Client: What does the starting design look like, and how does it sit on the target?

Consultant: It is an antibody Fv against a DUF2218 domain-containing protein from Rhodobacterales.

Target: MPIATARFATPNAGRLLDQLAKHFAHKITVEQAGDVTRFALPPGPAEGRADADGLTLKARGETPEALARGQRILEDHLLRFAFREKPAPLDWTRQPG

Starting design: VH: QVQLVQSGAEVRKPGASTKVSCKASGYDLLYSIVHWVRQAPGQGLEWMGIILPVNGRTTYAQKLQGRVTMTRDTSTSTVYMELSSLRSEDTAVYYCARDNLYDDSLGHAMYYWGQGTLVTVSS VL: QSVLTQPSSVSGTPGQRVTISCSGSSSIIESLLFNWYQQLPGTAPKLLIYGNNYRPSGVPDRFSGSKSGTSASLAISGLQSEDEADYYCAASDILLHEGVFGGGTKLTVL

Backbone model:
């Protein structure tokens, strides 16, 4: 099962992850447990993990198209919420399942 | 103060292309979703697509796939909409609109609108 | 296919409450957030309601929005002659999918 992972270095990882969770909770199932948030995105399950130095995002999809759509949903919202930090587009690494 | 200023009215022949610009002043075009919407004379609003300028990612209305291209120039805070293979039915006012990044917890509402650009397609 | 349906026209008299419906099919939307736009003749549209029921700064509180399932409603209380305009509902996928407009409703104030 294809997985893609990206790391966003930020001192605000916890706040940004909470903002993502709050935004998506209006639309989909969002589960928070400690420093991990899981998103039931339509293309496939996704998660975010916050630590002191950054936020790690994972997207999952059964097809390349579904995986790419999950990556897009996560990245575009993160970039918008983190706009004050002037982030660049994320570098995603694809991993075998 | 946020302003979206569009390029001027155009007259084009069928089969040609048009490229309408939308320049932001006041900030934050880079991280705001920009919509393009058109309205034929006497008709309703038709959503054409979106671009997120920071990464250039687009989504187009299915009807317009293959004819529409949206691009941006981040150094000038400008987005562009190009429509090719023009037909008389493409005669419309073309609007750019952006969301409000600061009040975005609820979605992609078209909060700020450009003045509109009339594109007339006639032989 | 566009799947947001609005009545083509509604009318009311000054002081009346009117509603404009917007019906969507369950197949259209993974997110059911509705926005409403007012368009006065010869002008660009203006955002009236966003996120189902929020008003931007400067929109009078006699305008209100609501959602039930895949349908939305715009209510205008205390109808005034300047409310005569076209009104569009819109739904967008807040997951950056595609947007759609309803066909528009012409409101006439008698």
């Amino acid at each position: 099962m294809p997985i893609a992972t990206a790391r966003f270095a930020t001192p605000n990882a916890g706040r940004l992850l909470d903002q993502l969770a709050k935004h998506f909770a209006h639309k989909i199932t969002v589960e928070q447990a400690g420093d991990v948030t899981r998103f039931a995105l339509p293309p496939g399950p996704a998660e975010g993990r916050a630590d002191a130095d950054g936020l790690t995002l994972k997207a999952r999809g059964e097809t390349p198209e579904a995986l790419a759509r999950g990556q897009r949903i996560l990245e575009d919202h993160l970039l918008r919420f983190a706009f004050r930090e002037k982030p660049a587009p994320l570098d995603w690494t694809r991993q075998p399942g | 103060q946020v302003q979206l200023v569009q390029s001027g009215a155009e007259v084009r022949k069928p089969g040609a292309s048009t490229k309408v610009s939308c320049k932001a002043s006041g900030y934050d075009l880079l991280y705001s979703i920009v919509h393009w919407v058109r309205q034929a004379p006497g008709q309703g609003l038709e959503w054409m697509g979106i671009i997120l300028p920071v990464n250039g990612r687009t989504t187009y209305a299915q009807k317009l796939q293959g004819r529409v291209t949206m691009t941006r120039d981040t150094s000038t805070s400008t987005v562009y909409m190009e429509l090719s293979s023009l037909r008389s039915e493409d005669t419309a006012v073309y609007y750019c609109a952006r969301d409000n990044l600061y009040d975005d917890s609820l979605g992609h509402a078209m909060y700020y609108w450009g003045q509109g650009t009339l594109v007339t397609v006639s032989s | 296919q566009s799947v947001l349906t609005q009545p083509s026209s509604v009318s009311g008299t000054p002081g009346q409450r009117v509603t404009i419906s917007c019906s969507g099919s369950s197949s259209i939307i993974e997110s059911l957030l509705f926005n409403w736009y007012q368009q006065l003749p010869g002008t660009a549209p203006k955002l009236l309601i966003y996120g189902n029921n929020y008003r931007p700064s400067g929109v009078p509180d006699r305008f209100s929005g609501s959602k039930s399932g895949t349908s939305a409603s715009l209510a205008i209380s205390g109808l005034q002659s300047e409310d005569e305009a076209d009104y569009y509902c819109a739904a967008s996928d807040i997951l950056l999918h595609e947007g759609v407009f309803g066909g528009g409703t012409k409101l006439t104030v008698l």

Binder residues are marked HC or LC for the heavy or light chain and numbered sequentially along each; unmarked residues are the target's. All structures and effects of sequence changes are inferred from computational predictions, not measured.

The heavy chain lies along a target helix. HC D99 forms a salt bridge with R80, while HC I33, HC L52 and HC L101 pack around that arginine. HC R57 pairs with E75 and D76, and HC Y31 and HC Y102 rest against F83. Nearby, LC L95 meets F24, P42 and I73.

Client: How do HC Y31Q and LC L95M together affect recognition of the target?

Consultant: Predicted recognition suffers. HC Y31 touches L79, F83, K86 and P87 and hydrogen-bonds to the P87 backbone. Glutamine keeps only the F83 contact and a backbone bond to R80. The methionine retains leucine's partners and adds L41, so the lost ring is the likelier cause, though the pair cannot be separated.

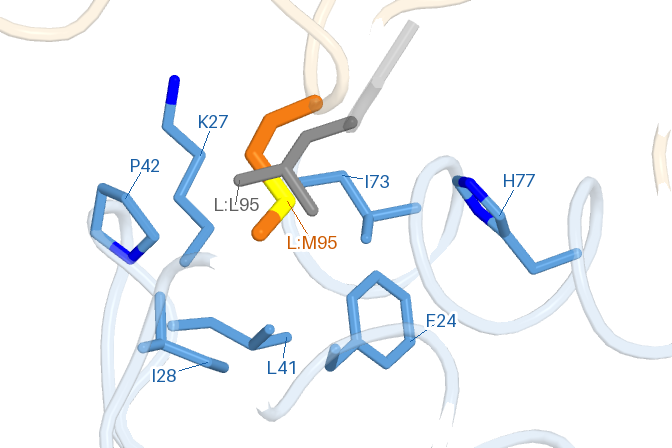
LC L95M, with the old side chain gray, the new one orange and target residues including F24, L41, P42 and I73 blue. Here and below, any dashes link polar atoms that lie close in one sampled model; only those that persist from model to model count as bonds in the text.

Client: Does the HC Y31I, HC V54M variant show enhanced predicted affinity over the parent sequence?

Consultant: No, it is greatly diminished, and the model finds no reliable way to dock it. Isoleucine lacks tyrosine's reach and hydroxyl, while methionine puts a longer chain where HC V54 meets L79. Either could be responsible.

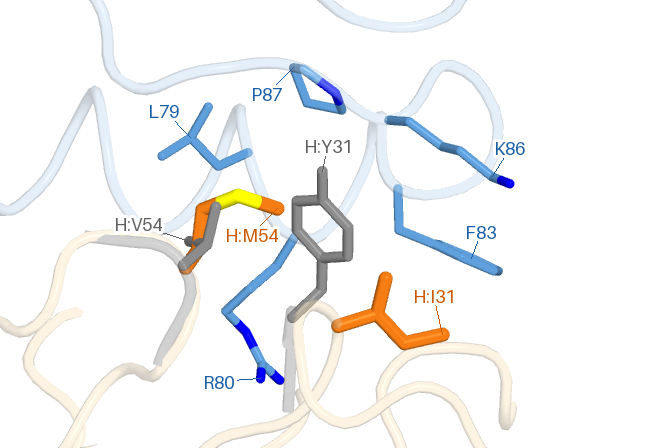
HC Y31I and HC V54M superimposed on the parent's pose, near L79, F83 and P87.

Client: Would HC D99Q with HC L106T be expected to bind more weakly or more strongly?

Consultant: Far more weakly, most likely. No dependable arrangement emerges, so I can only reason from the parent sequence. Glutamine removes the charge that pairs with R80, and threonine shortens the side chain lying against H26.

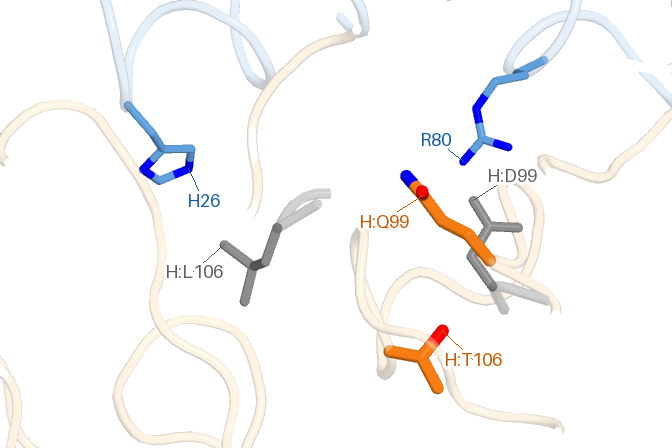
HC D99Q and HC L106T overlaid on the parent's pose, with H26 and R80.

Client: Do HC I33K and LC H97E disrupt association with the target?

Consultant: No, predicted association is about the same, and the parent sequence stays. Lysine lies against R80 as isoleucine does, but brings positive charges together. LC H97 has no steady contact, and its replacement puts a negative charge near D76. The contacts do not explain why both apparent repulsions are tolerated.

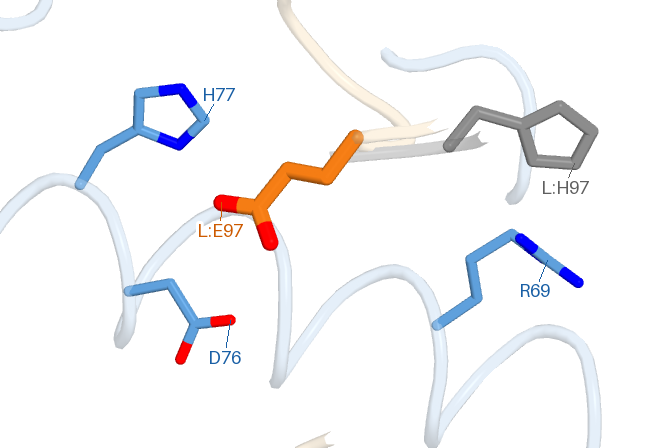
LC H97E near R69, D76 and H77.

Client: Could you tell me whether HC I33D plus HC L101Y improves predicted affinity?

Consultant: No, it drops sharply, leaving the binding position uncertain. Aspartate near R80 sounds attractive, but it replaces a nonpolar contact and adds an acid where HC D99 already supplies one. Tyrosine may also be too bulky for leucine's place against R80 and F83.

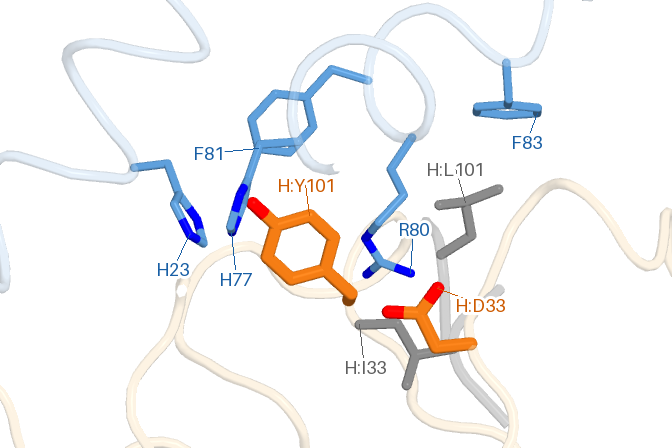
HC L101Y and HC I33D placed on the parent's pose, near R80, F81 and F83.

Client: Is the HC D99R, HC S105R variant worse at binding than the parent sequence?

Consultant: Yes, it is predicted to be much worse, with no trustworthy docking. HC D99R turns the partner of R80 into a like charge, which plausibly repels it. HC S105 has no steady target contact, so the second arginine's role is unclear.

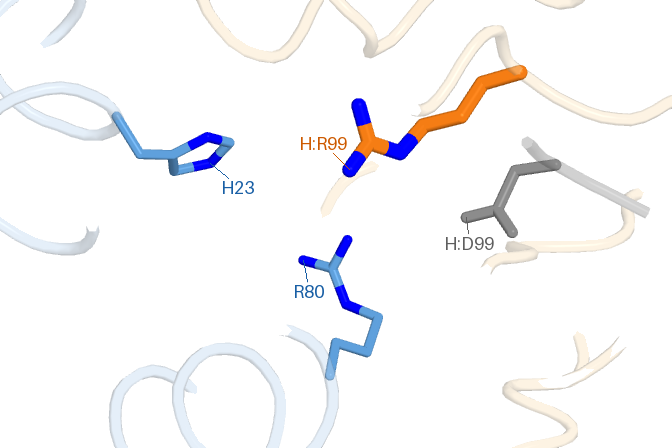
HC D99R with H23 and R80.

Client: What is the effect of HC Y31W and HC S105F on recognition?

Consultant: Predicted recognition suffers badly, and the complex cannot be placed with confidence. Tryptophan remains aromatic, but it is wider and lacks the hydroxyl that can bond to the P87 backbone. Phenylalanine adds bulk within the third heavy-chain loop, so the tryptophan need not be the cause.

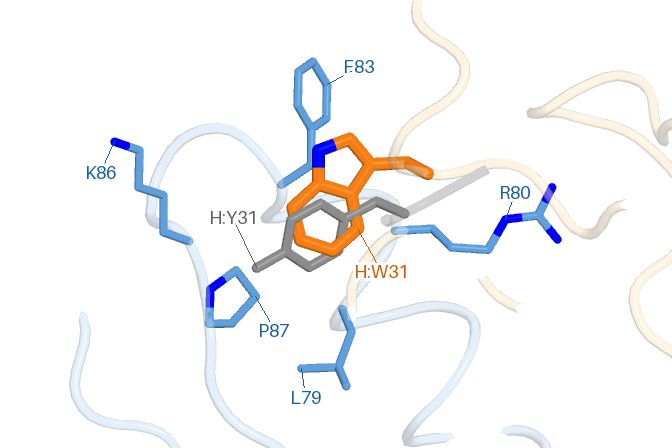
HC Y31W beside L79, F83, K86 and P87.

Client: Does LC L95H alone enhance predicted affinity?

Consultant: No, it is severely diminished, without a convincing bound structure. Leucine occupies the hydrophobic patch of F24, P42 and I73, which methionine also reaches. A rigid, polar histidine probably suits that patch poorly.

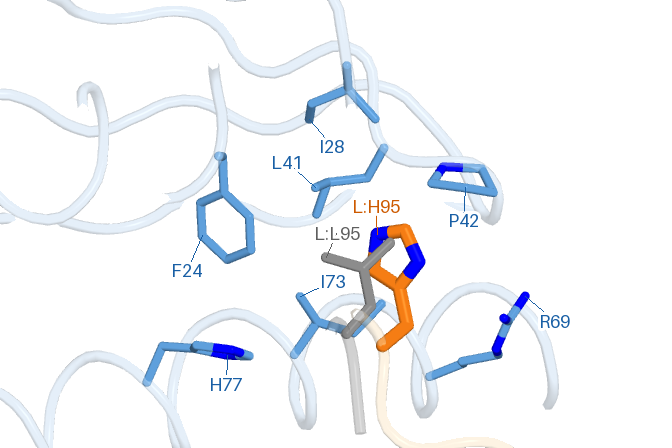
LC L95H superimposed on the parent's pose, among F24, P42 and I73.

Client: Would HC D99Y be expected to bind more weakly or more strongly than the parent sequence?

Consultant: Much more weakly, in all likelihood. The salt bridge disappears and tyrosine only grazes R80. HC Y31 also loses its contacts with L79, R80 and K86. This lone substitution, alongside the glutamine and arginine variants, suggests that the aspartate anchors the interface.

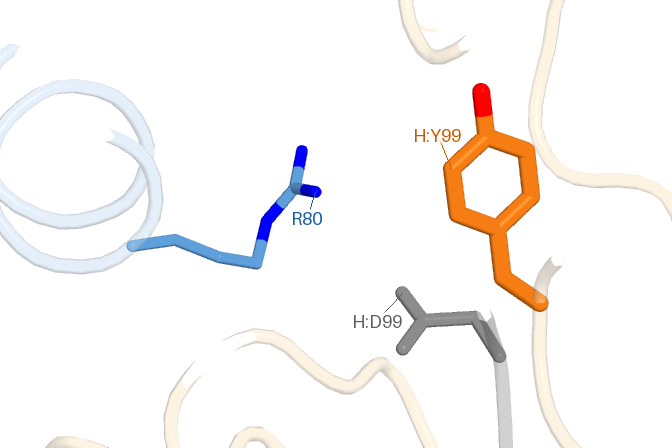
HC D99Y beside R80.

Client: Does HC S105G disrupt association?

Consultant: Yes, predicted association is heavily disrupted. Glycine gains a backbone hydrogen bond to H23 where serine has no steady contact, yet HC Y31 loses L79, K86 and its bond to P87. The local contacts do not explain this. Serine may help shape the loop, which would also fit the arginine and phenylalanine variants.

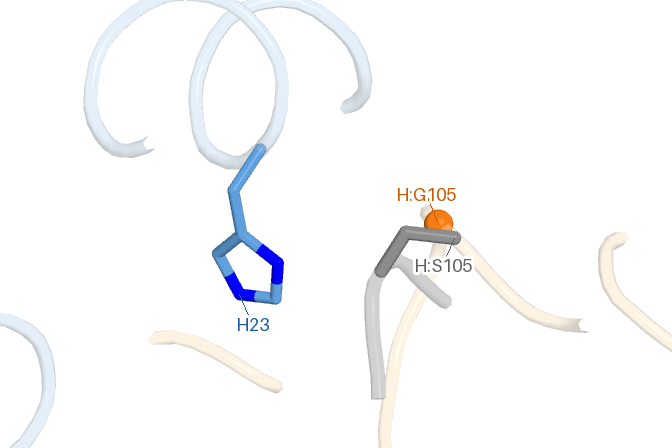
HC S105G beside H23.

Client: Does combining HC Y102W with LC I94D improve affinity?

Consultant: No, predicted affinity drops. Tryptophan keeps tyrosine's contacts with F83 and R84. LC I94 rests on H23 and K27, and aspartate makes a hydrogen bond to the first and a salt bridge with the second. Those apparent gains leave the decline unexplained, though HC R57 now sits near the like-charged R72.

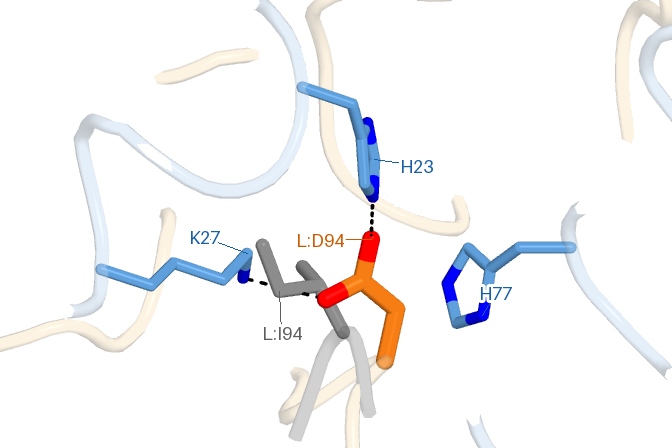
LC I94D with H23, K27 and H77.

Client: Is the HC L101N variant a worse binder than the parent sequence?

Consultant: Yes, it is predicted to be worse. Leucine packs against R80 and F83, whereas asparagine just brushes R80 and leaves F83. The arginine's aliphatic stem and the phenyl ring probably favor a nonpolar neighbor of suitable size.

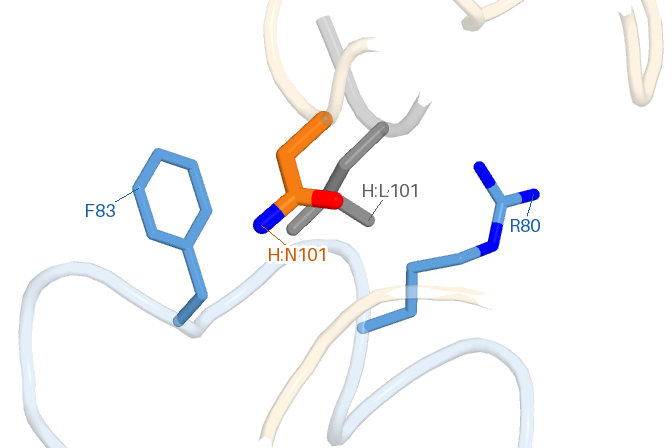
HC L101N near R80 and F83.

Client: How does recognition respond to HC D104E with LC I94T?

Consultant: Predicted recognition improves, and this variant becomes the parent sequence. HC D104 only skims H23 and F81, while the longer glutamate reaches Q19 and hydrogen-bonds to it. Threonine gives up K27 but keeps the H23 packing and the backbone bond to H77, adding another to H23.

Elsewhere, HC G107 bonds to R80 and HC H108 to H77, while HC Y31 and HC I33 lose their R80 contacts. The loops seem to resettle, and neither substitution can take sole credit.

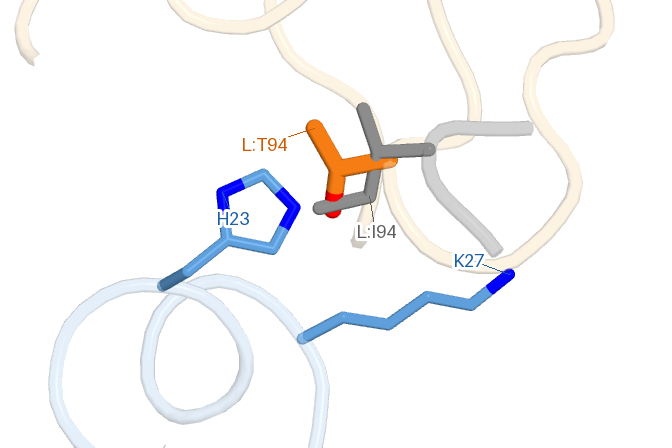
LC I94T with H23 and K27.

Client: Do LC D93Y and LC T94S enhance predicted affinity over this parent sequence?

Consultant: No, it is diminished. In the parent, LC D93 forms a salt bridge with K27, whereas tyrosine finds no steady partner. Serine loses threonine's contacts with H23 and H77 and merely grazes R69. Losing either the charge or threonine's branching could loosen this loop.

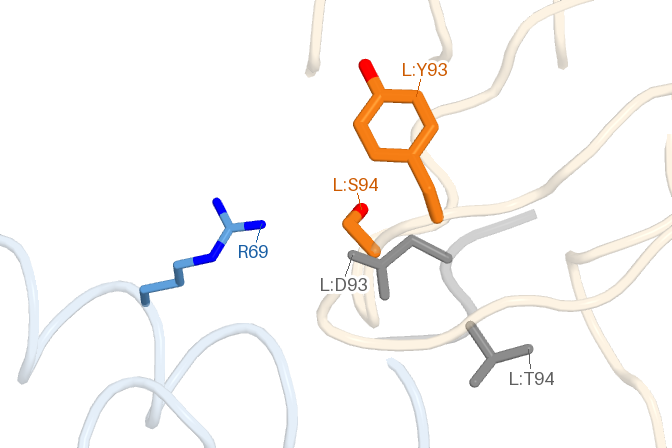
LC T94S and LC D93Y near R69, with the old binder overlaid on the new pose.

Client: Would HC I33F be expected to weaken binding or strengthen it?

Consultant: Strengthen it, most likely, so it is carried forward. In the current parent sequence, HC I33 has no steady target contact. Phenylalanine reaches D76, H77 and R80, and the HC N100 backbone gains a bond to R80 as HC G107 loses its own. The ring probably fills spare space, and aromatic faces suit arginine's flat, charged end.

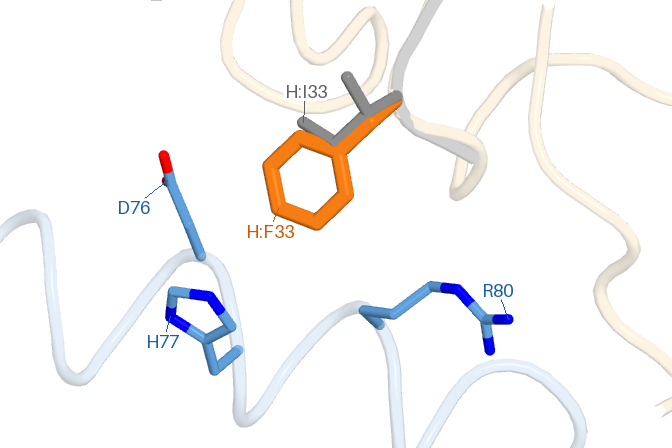
HC I33F against D76, H77 and R80.

Client: Does LC S31P disrupt association?

Consultant: No, predicted association is essentially unaffected, and proline is not kept. Serine only brushes H26 and K27, proline has no steady contact, and LC L32 picks up K27. This peripheral position seems to contribute little.

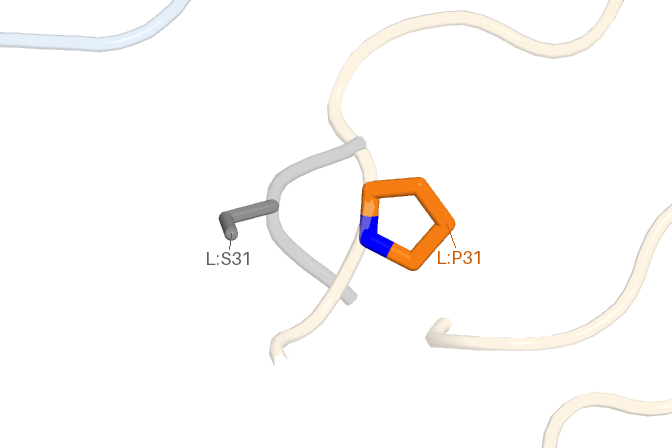
LC S31P, with the old binder overlaid on the new pose and no target residue close enough to draw.

Client: Could you tell me whether HC L52F with LC L96F improves affinity?

Consultant: Yes, predicted affinity improves, and both are kept. HC L52 touches only D76 in the parent sequence, while phenylalanine also covers L79 and R80. LC L96 has no steady contact, but its replacement packs against P42, P43, R69 and I73. HC L106 also settles against R80 and F81. Both rings plausibly help by covering more surface, though their shares are unknown.

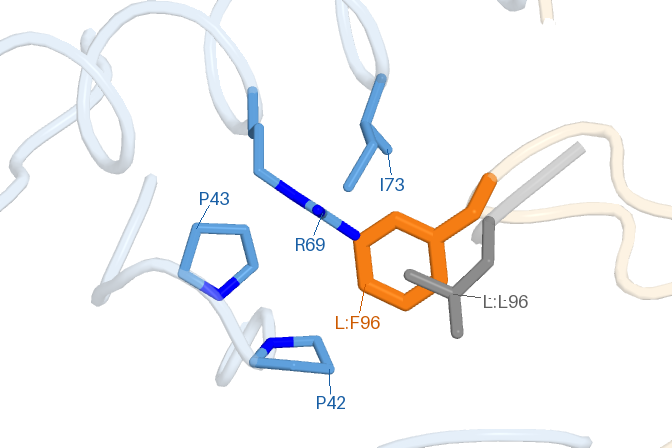
LC L96F against P42, P43, R69 and I73.

Client: Which design comes out best overall?

Consultant: That last variant, which combines HC I33F, HC L52F, HC D104E, LC I94T and LC L96F. It is predicted to bind far better than the start, with a confidently modelled interface.

Final design: VH: QVQLVQSGAEVRKPGASTKVSCKASGYDLLYSFVHWVRQAPGQGLEWMGIIFPVNGRTTYAQKLQGRVTMTRDTSTSTVYMELSSLRSEDTAVYYCARDNLYDESLGHAMYYWGQGTLVTVSS VL: QSVLTQPSSVSGTPGQRVTISCSGSSSIIESLLFNWYQQLPGTAPKLLIYGNNYRPSGVPDRFSGSKSGTSASLAISGLQSEDEADYYCAASDTLFHEGVFGGGTKLTVL

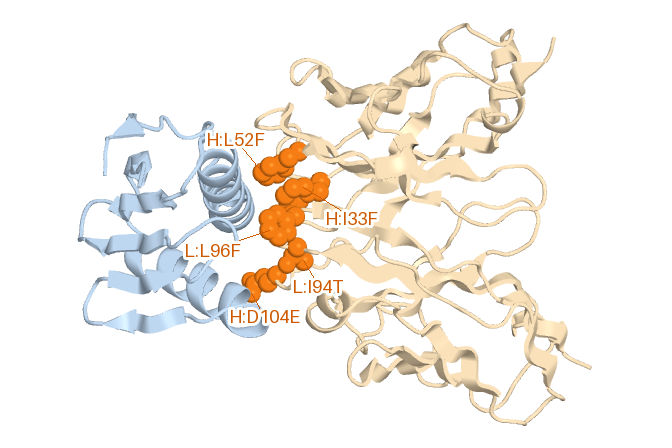
The whole final complex, with the target pale blue, the binder pale orange and side chains that differ from the start as orange spheres.

Client: What does this target want from a binder?

Consultant: The predictions favor building around R80, with aspartate at HC 99 for its charge, phenylalanines at HC 33 and HC 52, and leucine at HC 101. They favor keeping HC Y31 against F83, K86 and P87. HC Y102 covers F83 and R84, and HC N55 and HC R57 supply polar partners for E75 and D76, though those last two are never varied.

On the light chain, they favor hydrophobic side chains at LC 95 and LC 96 over the patch around P42 and I73, with threonine at LC 94 beside H23 and H77. HC E104 accompanies a gain, but its Q19 contact is absent from the final model.

They disfavor removing the HC 99 charge, putting polar residues at LC 95 or HC 101, and replacing HC S105, even though it makes no steady contact. A new hydrogen bond or salt bridge is not enough to justify a substitution here; the clearest predicted gain from one change comes from an aromatic ring reaching the helix beside R80.